# Reshaping a Nanobody Against HPr, One Trial at a Time

The target is phosphocarrier protein HPr from Ferrimonas, possibly shown as a single domain of the full protein.

Target sequence: MYRQSVTIAAKQGIHTRPAALLVQQAKQFPCDIIVYCNGKQASAKSLYRLQTLSLAHGTEIEVSATGDQAEQAVTSLCRFIANMD

Starting nanobody, numbered sequentially along the chain: EVQLQESGGGLVQAGGSLRLSCAASGRTVSDLTMGWFRQAPGKEREFVAEIDASDDDTYYADSVKGRFTISRDNAKNTVYLQMNSLKPEDTAVYYCAAIDLEYDYGDYWGQGTQVTVSS

A model of the two together, with the target as the first chain:
């Protein structure tokens, strides 16, 4: 298991289009990837479940992964989240 | 433009089963990420189930996992929600939803269908 915290940079938060792009990035990795926000969790590969987390600008969240390429997945997704506009 | 029409709601006793249908028009359901949401009176709309456009992966809310199954029938351009082992807490208006990842990232919603589970 690999995990890392990141702050959401996107000014409008992560909904519809930013969430779809994040899902697309996550699906490139074979591992299980989970996003944690304020005591709730969802697969980073589930578009609708991600949107239920209320991923607002400035919120600190945790990304974790288990399985093949887990470290690379966490690193890549956290970078992606930190640089979303 | 995507239009969604739910059907199959109704009154059912606890422990019973019901299948909801969501007929889509304007786009092929295989090109849409689709889902079901529900809203009970006085509560926020909550996620129930999702079926993804590209790989048919499915995801479920913890409260329905193991009891509900989402599926897609491309020939009928329809998505289904099979609801088993229904509980009074499942009482809500159920909404079909879609996101068009191929065209405009548009969010589309049906009108809703009432499901009432009596004890």
């Amino acid at each position: 298991m690999y995990r890392q915290s990141v702050t959401i940079a996107a000014k409008q938060g992560i909904h519809t289009r930013p969430a779809a792009l994040l899902v697309q990035q996550a699906k490139q990795f074979p591992c299980d990837i989970i996003v944690y926000c304020n005591g709730k969790q969802a697969s980073a590969k589930s578009l609708y479940r991600l949107q239920t987390l209320s991923l607002a600008h400035g919120t600190e969240i945790e990304v974790s992964a288990t399985g093949d390429q887990a470290e690379q997945a966490v690193t890549s997704l956290c970078r992606f989240i930190a640089n979303m506009d | 433009e995507v239009q969604l029409q739910e059907s199959g709601g109704g009154l059912v006793q606890a422990g019973g089963s019901l299948r909801l249908s969501c007929a889509a028009s304007g786009r092929t359901v295989s090109d849409l990420t689709m889902g079901w949401f529900r809203q009970a009176p006085g509560k926020e709309r909550e996620f129930v189930a999702e079926i993804d456009a590209s790989d048919d992966d499915t995801y479920y809310a913890d409260s329905v996992k193991g009891r509900f199954t989402i599926s897609r029938d491309n020939a009928k351009n329809t998505v289904y929600l099979q609801m088993n082992s229904l509980k009074p807490e499942d009482t809500a208006v159920y909404y079909c939803a879609a996101i068009d990842l191929e065209y405009d990232y548009g969010d589309y919603w049906g009108q809703g269908t009432q499901v009432t589970v009596s004890s």

Every structure and every verdict on binding below was computed from a modelled interface, and none was measured in a laboratory.

## Trial 1: Y59F, I99M, Y105T

Three binder residues changed together. In CDR2, Tyr59 lay against the target's Lys45 and Ser46 and hydrogen-bonded to the backbone of Lys45. In CDR3, Ile99 rested on Leu47 and Tyr48, with its own backbone bonded to Tyr48, while Tyr105 covered Arg17 and Ala20.

With Y59F, I99M and Y105T on the binder, predicted binding went down against the parent sequence, which stayed as it was. Phe59 kept the packing but lost the hydrogen bond, as it has no hydroxyl. Met99 reached further, to Thr16 and Gln51, but Thr105 only grazed Thr16. Losing an aromatic ring at 105 and a polar group at 59 may have outweighed the gain at 99, though the trial cannot separate them.

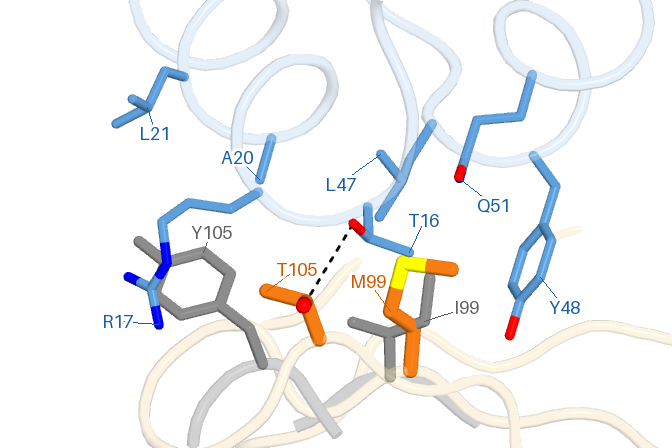
Close-up of I99M and Y105T, with target residues including Arg17, Ala20, Leu47 and Tyr48; old side chains are gray, new ones orange and the target's residues blue. Dashes in these pictures mark polar contacts in a single prediction; the description keeps to bonds found in a majority of the models.

## Trial 2: D52E, Y59N, D107W

Asp52, in CDR2, formed a salt bridge with the target's Lys27. Tyr59 had the contacts described above, and Asp107, late in CDR3, just brushed Tyr48.

The D52E, Y59N, D107W form of the binder was predicted to grip the target less tightly than the parent sequence, so none of the three was kept. Glu52 held the salt bridge and added a hydrogen bond to the backbone of Leu47. Trp107 packed on Thr16, Tyr48 and Gln51, and bonded to Thr16 and Gln51. Asn59, however, touched only Ser46. The smaller side chain at 59 is a plausible weak point, but the added contacts elsewhere leave the result only partly explained.

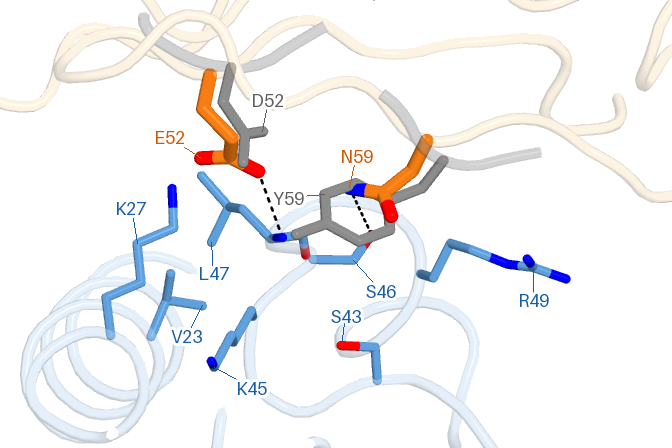
Close-up of Y59N and D52E, with target residues including Lys27, Lys45, Ser46 and Leu47.

## Trial 3: T33A, M34Y, D52Y

Thr33, in CDR1, packed on the target's Leu47 and Tyr48. Its neighbour Met34 made only marginal contact with Tyr48, and Asp52 still held its salt bridge with Lys27.

The affinity conferred by T33A, M34Y and D52Y was predicted to exceed that of the parent sequence, and all three mutations were carried forward. Tyr52 gave up the salt bridge but packed on Val23 and hydrogen-bonded to the backbone of Lys45 and Leu47. Ala33 kept just a backbone hydrogen bond to Tyr48, and Tyr34 touched that residue no more than Met34 had. Tyrosine can pair greasy packing with hydrogen bonding, which may suit this patch, although the three changes were not tested apart.

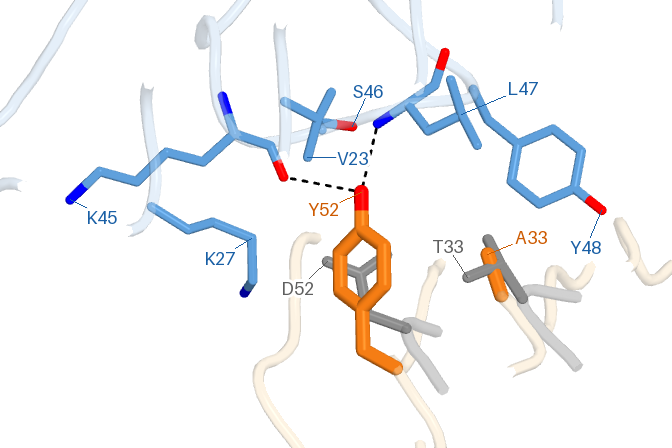
Close-up of D52Y and T33A, with target residues including Val23, Lys27, Lys45 and Leu47.

## Trial 4: Y34D, Y52R, Y59R

All three positions held tyrosine in the new parent sequence. Tyr34 skimmed Tyr48, Tyr52 made the contacts just gained, and Tyr59 packed on Ser43, Lys45 and Ser46.

With Y34D, Y52R and Y59R on the binder, predicted binding was far down against the parent sequence, which was retained. The model did not settle on a reliable placement, so there are no new contacts to read. One likely factor is charge: two arginines were introduced beside a surface that already carries Lys27 and Lys45, and like charges repel.

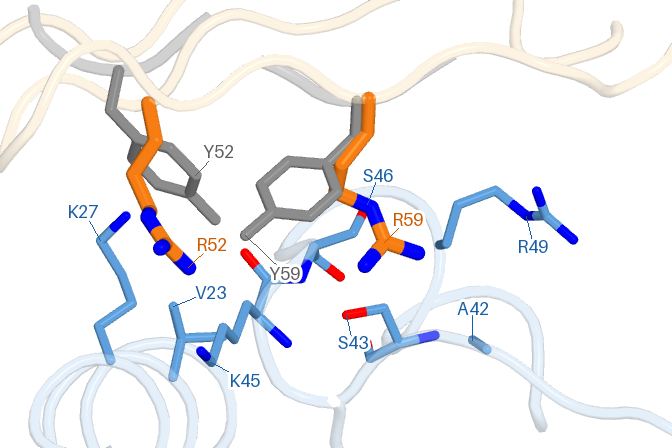
Close-up of Y52R and Y59R, the variant laid onto the earlier design's pose, with target residues including Val23, Lys27, Lys45 and Ser46.

## Trial 5: I99A

This was a single change in CDR3. Ile99 packed on the target's Thr16, Leu47 and Tyr48, and its backbone bonded to Tyr48.

The I99A form of the binder was predicted to grip the target less tightly than the parent sequence, and the mutation was not kept. Ala99 retained the backbone hydrogen bond but lost the side-chain packing. Nearby, Leu101 gained contact with Ala20 and a backbone bond to Gln24, while Tyr105 reached Leu21. Those gains apparently did not make up for the lost hydrophobic bulk.

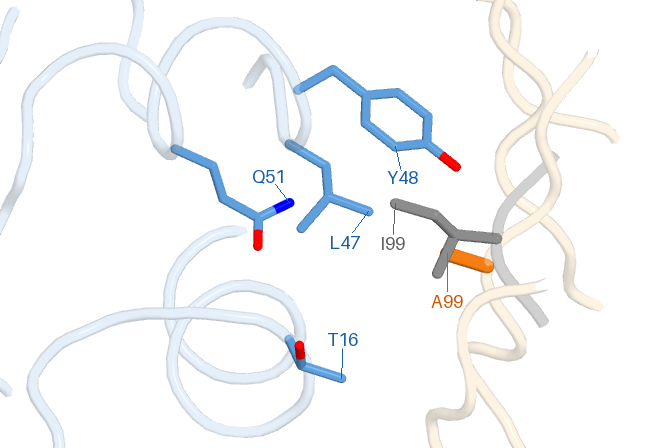
Close-up of I99A, with target residues Thr16, Leu47, Tyr48 and Gln51.

## Trial 6: I99A, D100R, Y103F, D104G

The same alanine returned with three companions in CDR3. Asp100, Tyr103 and Asp104 had no lasting contact with the target, while Ile99 had the packing described in the previous trial.

The affinity conferred by I99A, D100R, Y103F and D104G was predicted to exceed that of the parent sequence, and all four mutations were adopted. Ala99 again kept only its backbone bond. Arg100 and Phe103 still did not engage the target, and Gly104 merely grazed Arg17. In CDR1, though, Leu32 now packed on Ala20 and Leu47, and Ala33 on Leu47. Since I99A alone was unfavorable, something among its companions probably compensated, perhaps by reshaping the loop; the contacts do not show which.

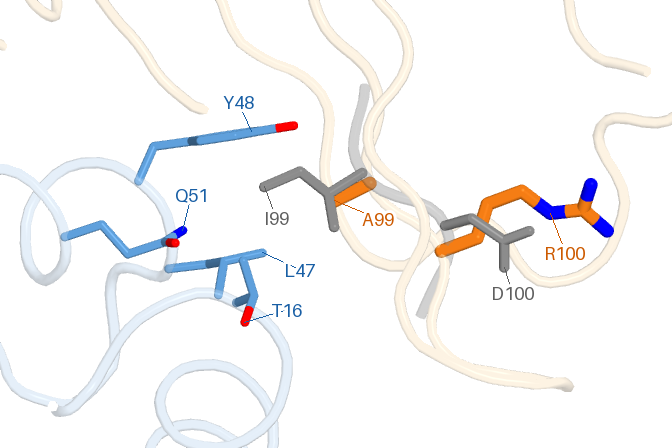
Close-up of I99A and D100R, with target residues Thr16, Leu47, Tyr48 and Gln51.

## Trial 7: L32M, G35S, Y52K, L101T

Leu32 packed on the target's Ala20 and Leu47, and Leu101, in CDR3, also packed on Ala20. Gly35, at the end of CDR1, made slight contact with Tyr48. Tyr52 now lay against Val23 and Lys27.

With L32M, G35S, Y52K and L101T on the binder, predicted binding fell far below the parent sequence, which did not change. No dependable complex emerged from the model. Placing a lysine at 52, next to the target's Lys27, would set like charges against each other, and threonine at 101 is less greasy than leucine. Either could have contributed.

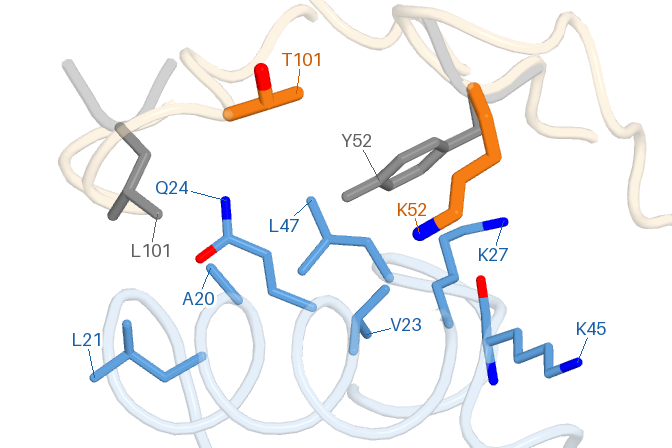
Close-up of Y52K and L101T, the variant laid onto the earlier design's pose, with target residues including Ala20, Val23, Lys27 and Leu47.

## Trial 8: A33T

This restored the starting residue at 33, now beside Tyr34. Ala33 had been packing on the target's Leu47.

The A33T form of the binder was predicted to grip the target far less tightly than the parent sequence, so Ala33 stayed. The model offered no trustworthy pose. Threonine had been tolerated here beside Met34, so the trouble may lie in fitting its extra bulk alongside the newer residues.

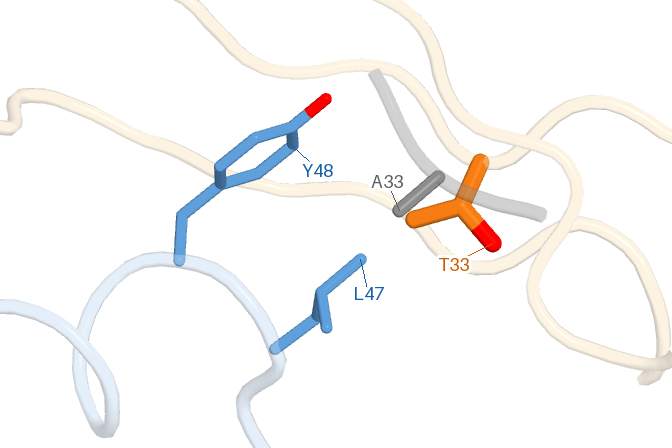
Close-up of A33T, with target residues Leu47 and Tyr48.

## Trial 9: Y34V

Tyr34, arriving in trial 3, had only a glancing contact with the target's Tyr48.

The affinity conferred by Y34V was predicted to trail that of the parent sequence by a wide margin, and Tyr34 was retained. Again the modelled complex was unreliable. So slight a contact cannot account for so large a drop. Tyr34 may instead have been filling space within the binder next to the small Ala33.

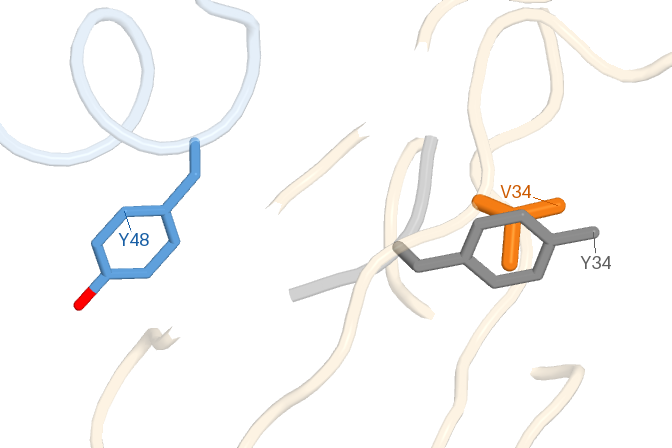
Close-up of Y34V, with target residue Tyr48.

## Trial 10: G35L

Gly35, which has no side chain, sat at the edge of the target's Tyr48.

With G35L on the binder, predicted binding was far down against the parent sequence, and glycine was kept. The model could not place the variant with confidence. Leucine is much larger than glycine, so crowding is the simplest inference.

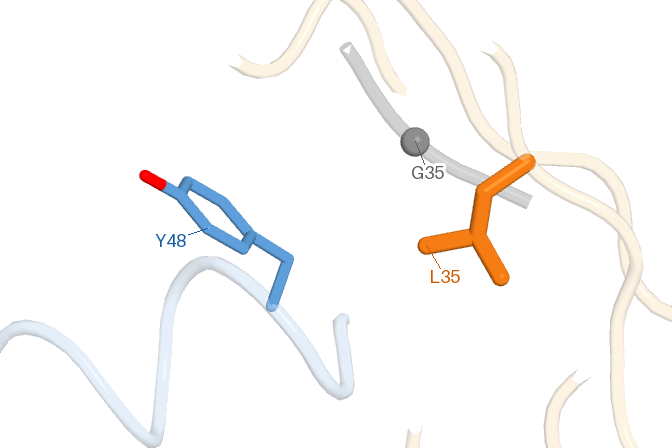
Close-up of G35L, with target residue Tyr48.

## Trial 11: L32M, G35F, Y59L, L101H

Leu32 and Leu101 held their packing on the target's Ala20, with Leu32 also on Leu47. Gly35 skirted Tyr48, and Tyr59 covered Ser43, Lys45 and Ser46.

The L32M, G35F, Y59L, L101H form of the binder was predicted to grip the target far less tightly than the parent sequence, and nothing was carried over. No pose could be relied on. Phenylalanine at 35 would bring still more bulk than leucine did, a likely contributor, but the four mutations cannot be untangled.

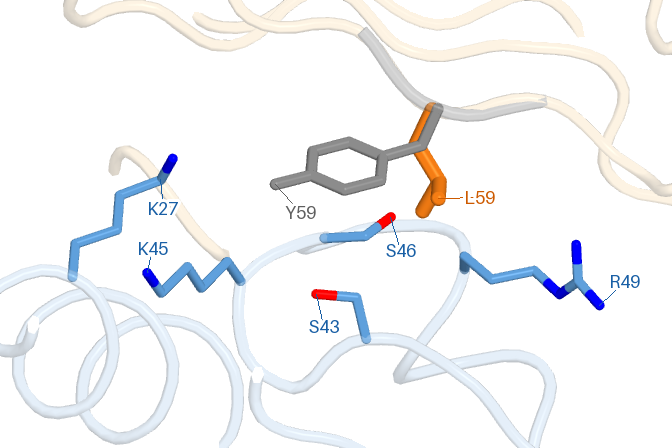
Close-up of Y59L, the variant laid onto the earlier design's pose, with target residues including Ser43, Lys45 and Ser46.

## Trial 12: G106S

Gly106, near the end of CDR3, did not engage the target.

The affinity conferred by G106S was predicted to exceed that of the parent sequence, and Ser106 was carried forward. Serine made no lasting contact either. Its neighbour Tyr105, however, gained packing on Leu47 and a hydrogen bond to Gln51, while Leu32 and Leu101 let go of Ala20. Serine is less flexible than glycine, so it may have steadied the loop in a way that favors Tyr105.

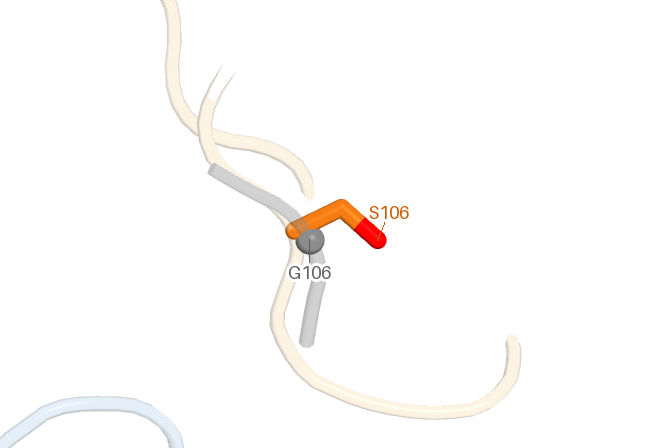
Close-up of G106S; no target residue lies close enough to be drawn.

## Trial 13: A33T, Y34V, A53Y

Two mutations tried singly earlier now came together, with a third in CDR2. Ala33 packed on the target's Leu47 and Tyr48, Tyr34 barely reached Tyr48, and Ala53 made no lasting contact.

With A33T, Y34V and A53Y on the binder, predicted binding was up against the parent sequence, and all three were kept. Thr33 packed on the same two residues, Val34 stayed marginal and Tyr53 remained off the target. Leu101 gained Ala20 and Leu47 but lost Arg17, and Leu32 lost Leu47. Neighbours 33 and 34 may need to be matched in size, a larger residue at one offsetting a smaller one at the other. Tyr53 or the altered CDR3 could also have helped.

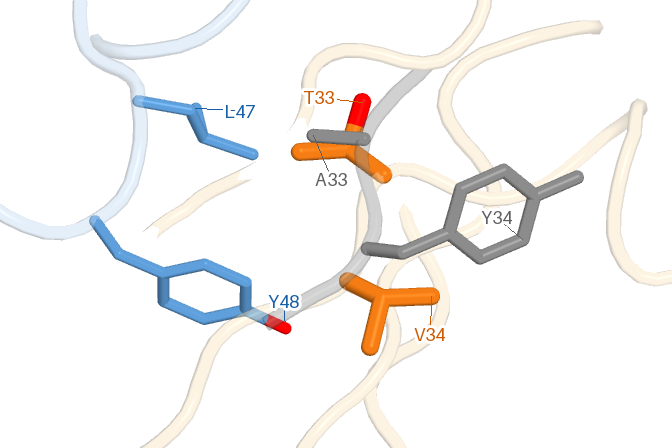
Close-up of A33T and Y34V, with target residues Leu47 and Tyr48.

## Trial 14: Y52D

This put the starting aspartate back in place of Tyr52, which packed on the target's Val23 and Lys27.

The Y52D form of the binder was predicted to grip the target less tightly than the parent sequence, and tyrosine stayed. Asp52 did form a salt bridge with Lys27, but Asp57 lost its own, and the packing on Val23 disappeared. With one charge pair traded for another, the lost aromatic surface is a reasonable explanation.

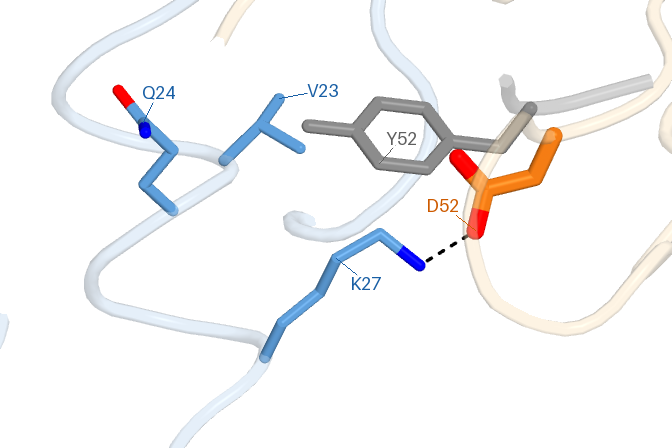
Close-up of Y52D, with target residues Val23, Gln24 and Lys27.

## Trial 15: T33L

Thr33 packed on the target's Leu47 and Tyr48.

The affinity conferred by T33L was predicted to trail far behind that of the parent sequence, so Thr33 remained. Leu33 touched the same two residues, yet its surroundings suffered: Glu50 no longer packed on Leu47, Ala97 lost Tyr48, and Ala98 lost its backbone bond to Tyr48. The larger, greasier side chain probably disturbed its neighbours.

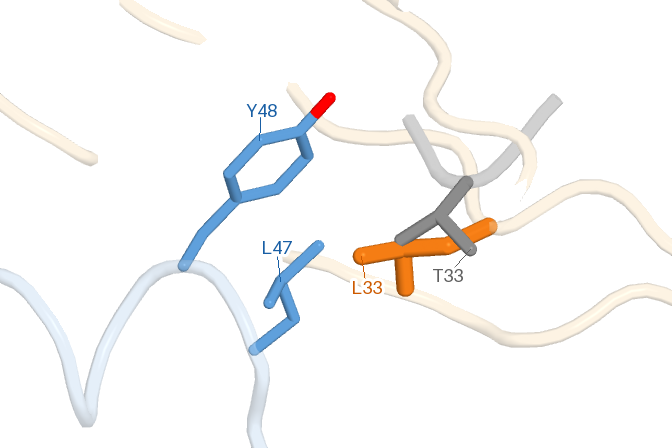
Close-up of T33L, with target residues Leu47 and Tyr48.

## Trial 16: D55E, D57S, D107Q

Asp55 and Asp57, both in CDR2, formed salt bridges with the target's Lys27. Asp107 hydrogen-bonded to Tyr48.

With D55E, D57S and D107Q on the binder, predicted binding was far down against the parent sequence, which was left intact. Glu55 preserved its salt bridge, but Ser57 hardly met Lys27 and Gln107 lost the bond to Tyr48. Tyr105 also lost its bond to Gln51. Serine carries no charge to answer a lysine, which may be part of the cost.

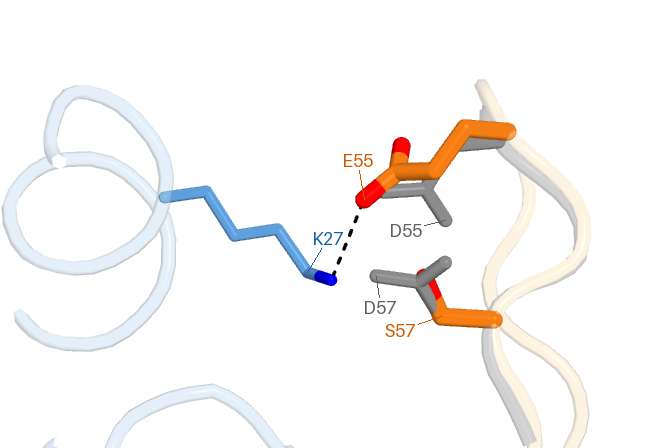
Close-up of D55E and D57S, with target residue Lys27.

## Trial 17: T33V, G35F, E50V, Y52Q

Glu50, in CDR2, was the best-connected residue here, packing on the target's Ser46, Leu47 and Tyr48, and hydrogen-bonding to Ser46 and to the backbone of Leu47 and Tyr48. Thr33, Gly35 and Tyr52 had their established contacts.

The T33V, G35F, E50V, Y52Q form of the binder was predicted to grip the target far less tightly than the parent sequence, and no mutation was kept. The model gave no firm pose. Valine cannot form Glu50's side-chain hydrogen bonds, a likely loss, though the other three changes may share the blame.

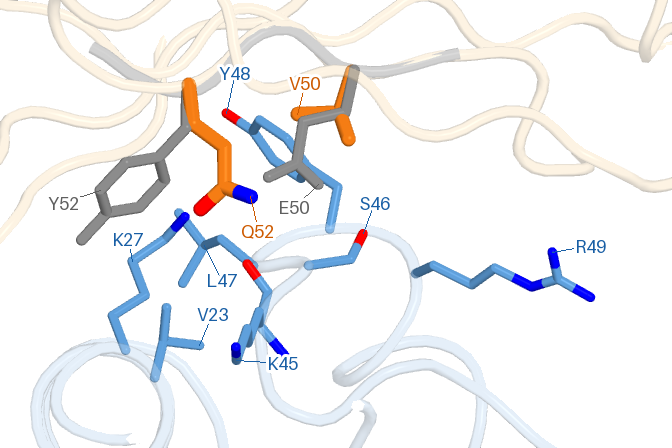
Close-up of E50V and Y52Q, the variant laid onto the earlier design's pose, with target residues including Val23, Ser46, Leu47 and Tyr48.

## The final design

The overall best was the sequence that emerged from trial 13, predicted to bind far more strongly than the starting nanobody.

Final sequence: EVQLQESGGGLVQAGGSLRLSCAASGRTVSDLTVGWFRQAPGKEREFVAEIYYSDDDTYYADSVKGRFTISRDNAKNTVYLQMNSLKPEDTAVYYCAAARLEFGYSDYWGQGTQVTVSS

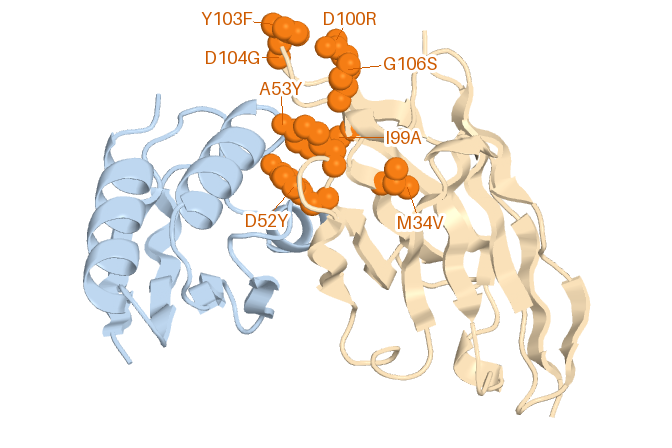
The whole final complex, with the target in pale blue, the binder in pale orange and the side chains that differ from the start as orange spheres.

## What HPr wants from a binder

The predictions favor a binder centred on the target's Leu47 and Tyr48. Glu50 spans both, and its acidic, hydrogen-bonding side chain looks worth keeping, though its only replacement came in a group. Position 33 favors a modest side chain: leucine was costly alone, and whether alanine or threonine suited depended on the surroundings, perhaps on residue 34. Gly35 is best left alone, since leucine there was strongly unfavorable by itself.

Around Lys27, the predictions favor acids at 55 and 57 with tyrosine at 52. Aspartate at 52 was worse when tested singly, and arginine, lysine and glutamine there appeared only in losing groups. Adding positive charge on this side seems unwise. Tyr59 also looks worth keeping, as every group that replaced it fell, though none isolated it.

Toward Ala20, Leu101 and Tyr105 supply greasy and aromatic contact, with Tyr105 also bonding to Gln51. Their replacements were likewise tested only in groups. Finally, residues off the interface matter too: Ser106 helped without touching the target, and Ala99 was unfavorable alone but acceptable with its CDR3 companions. The predictions favor judging loop mutations in context, not by their own contacts alone.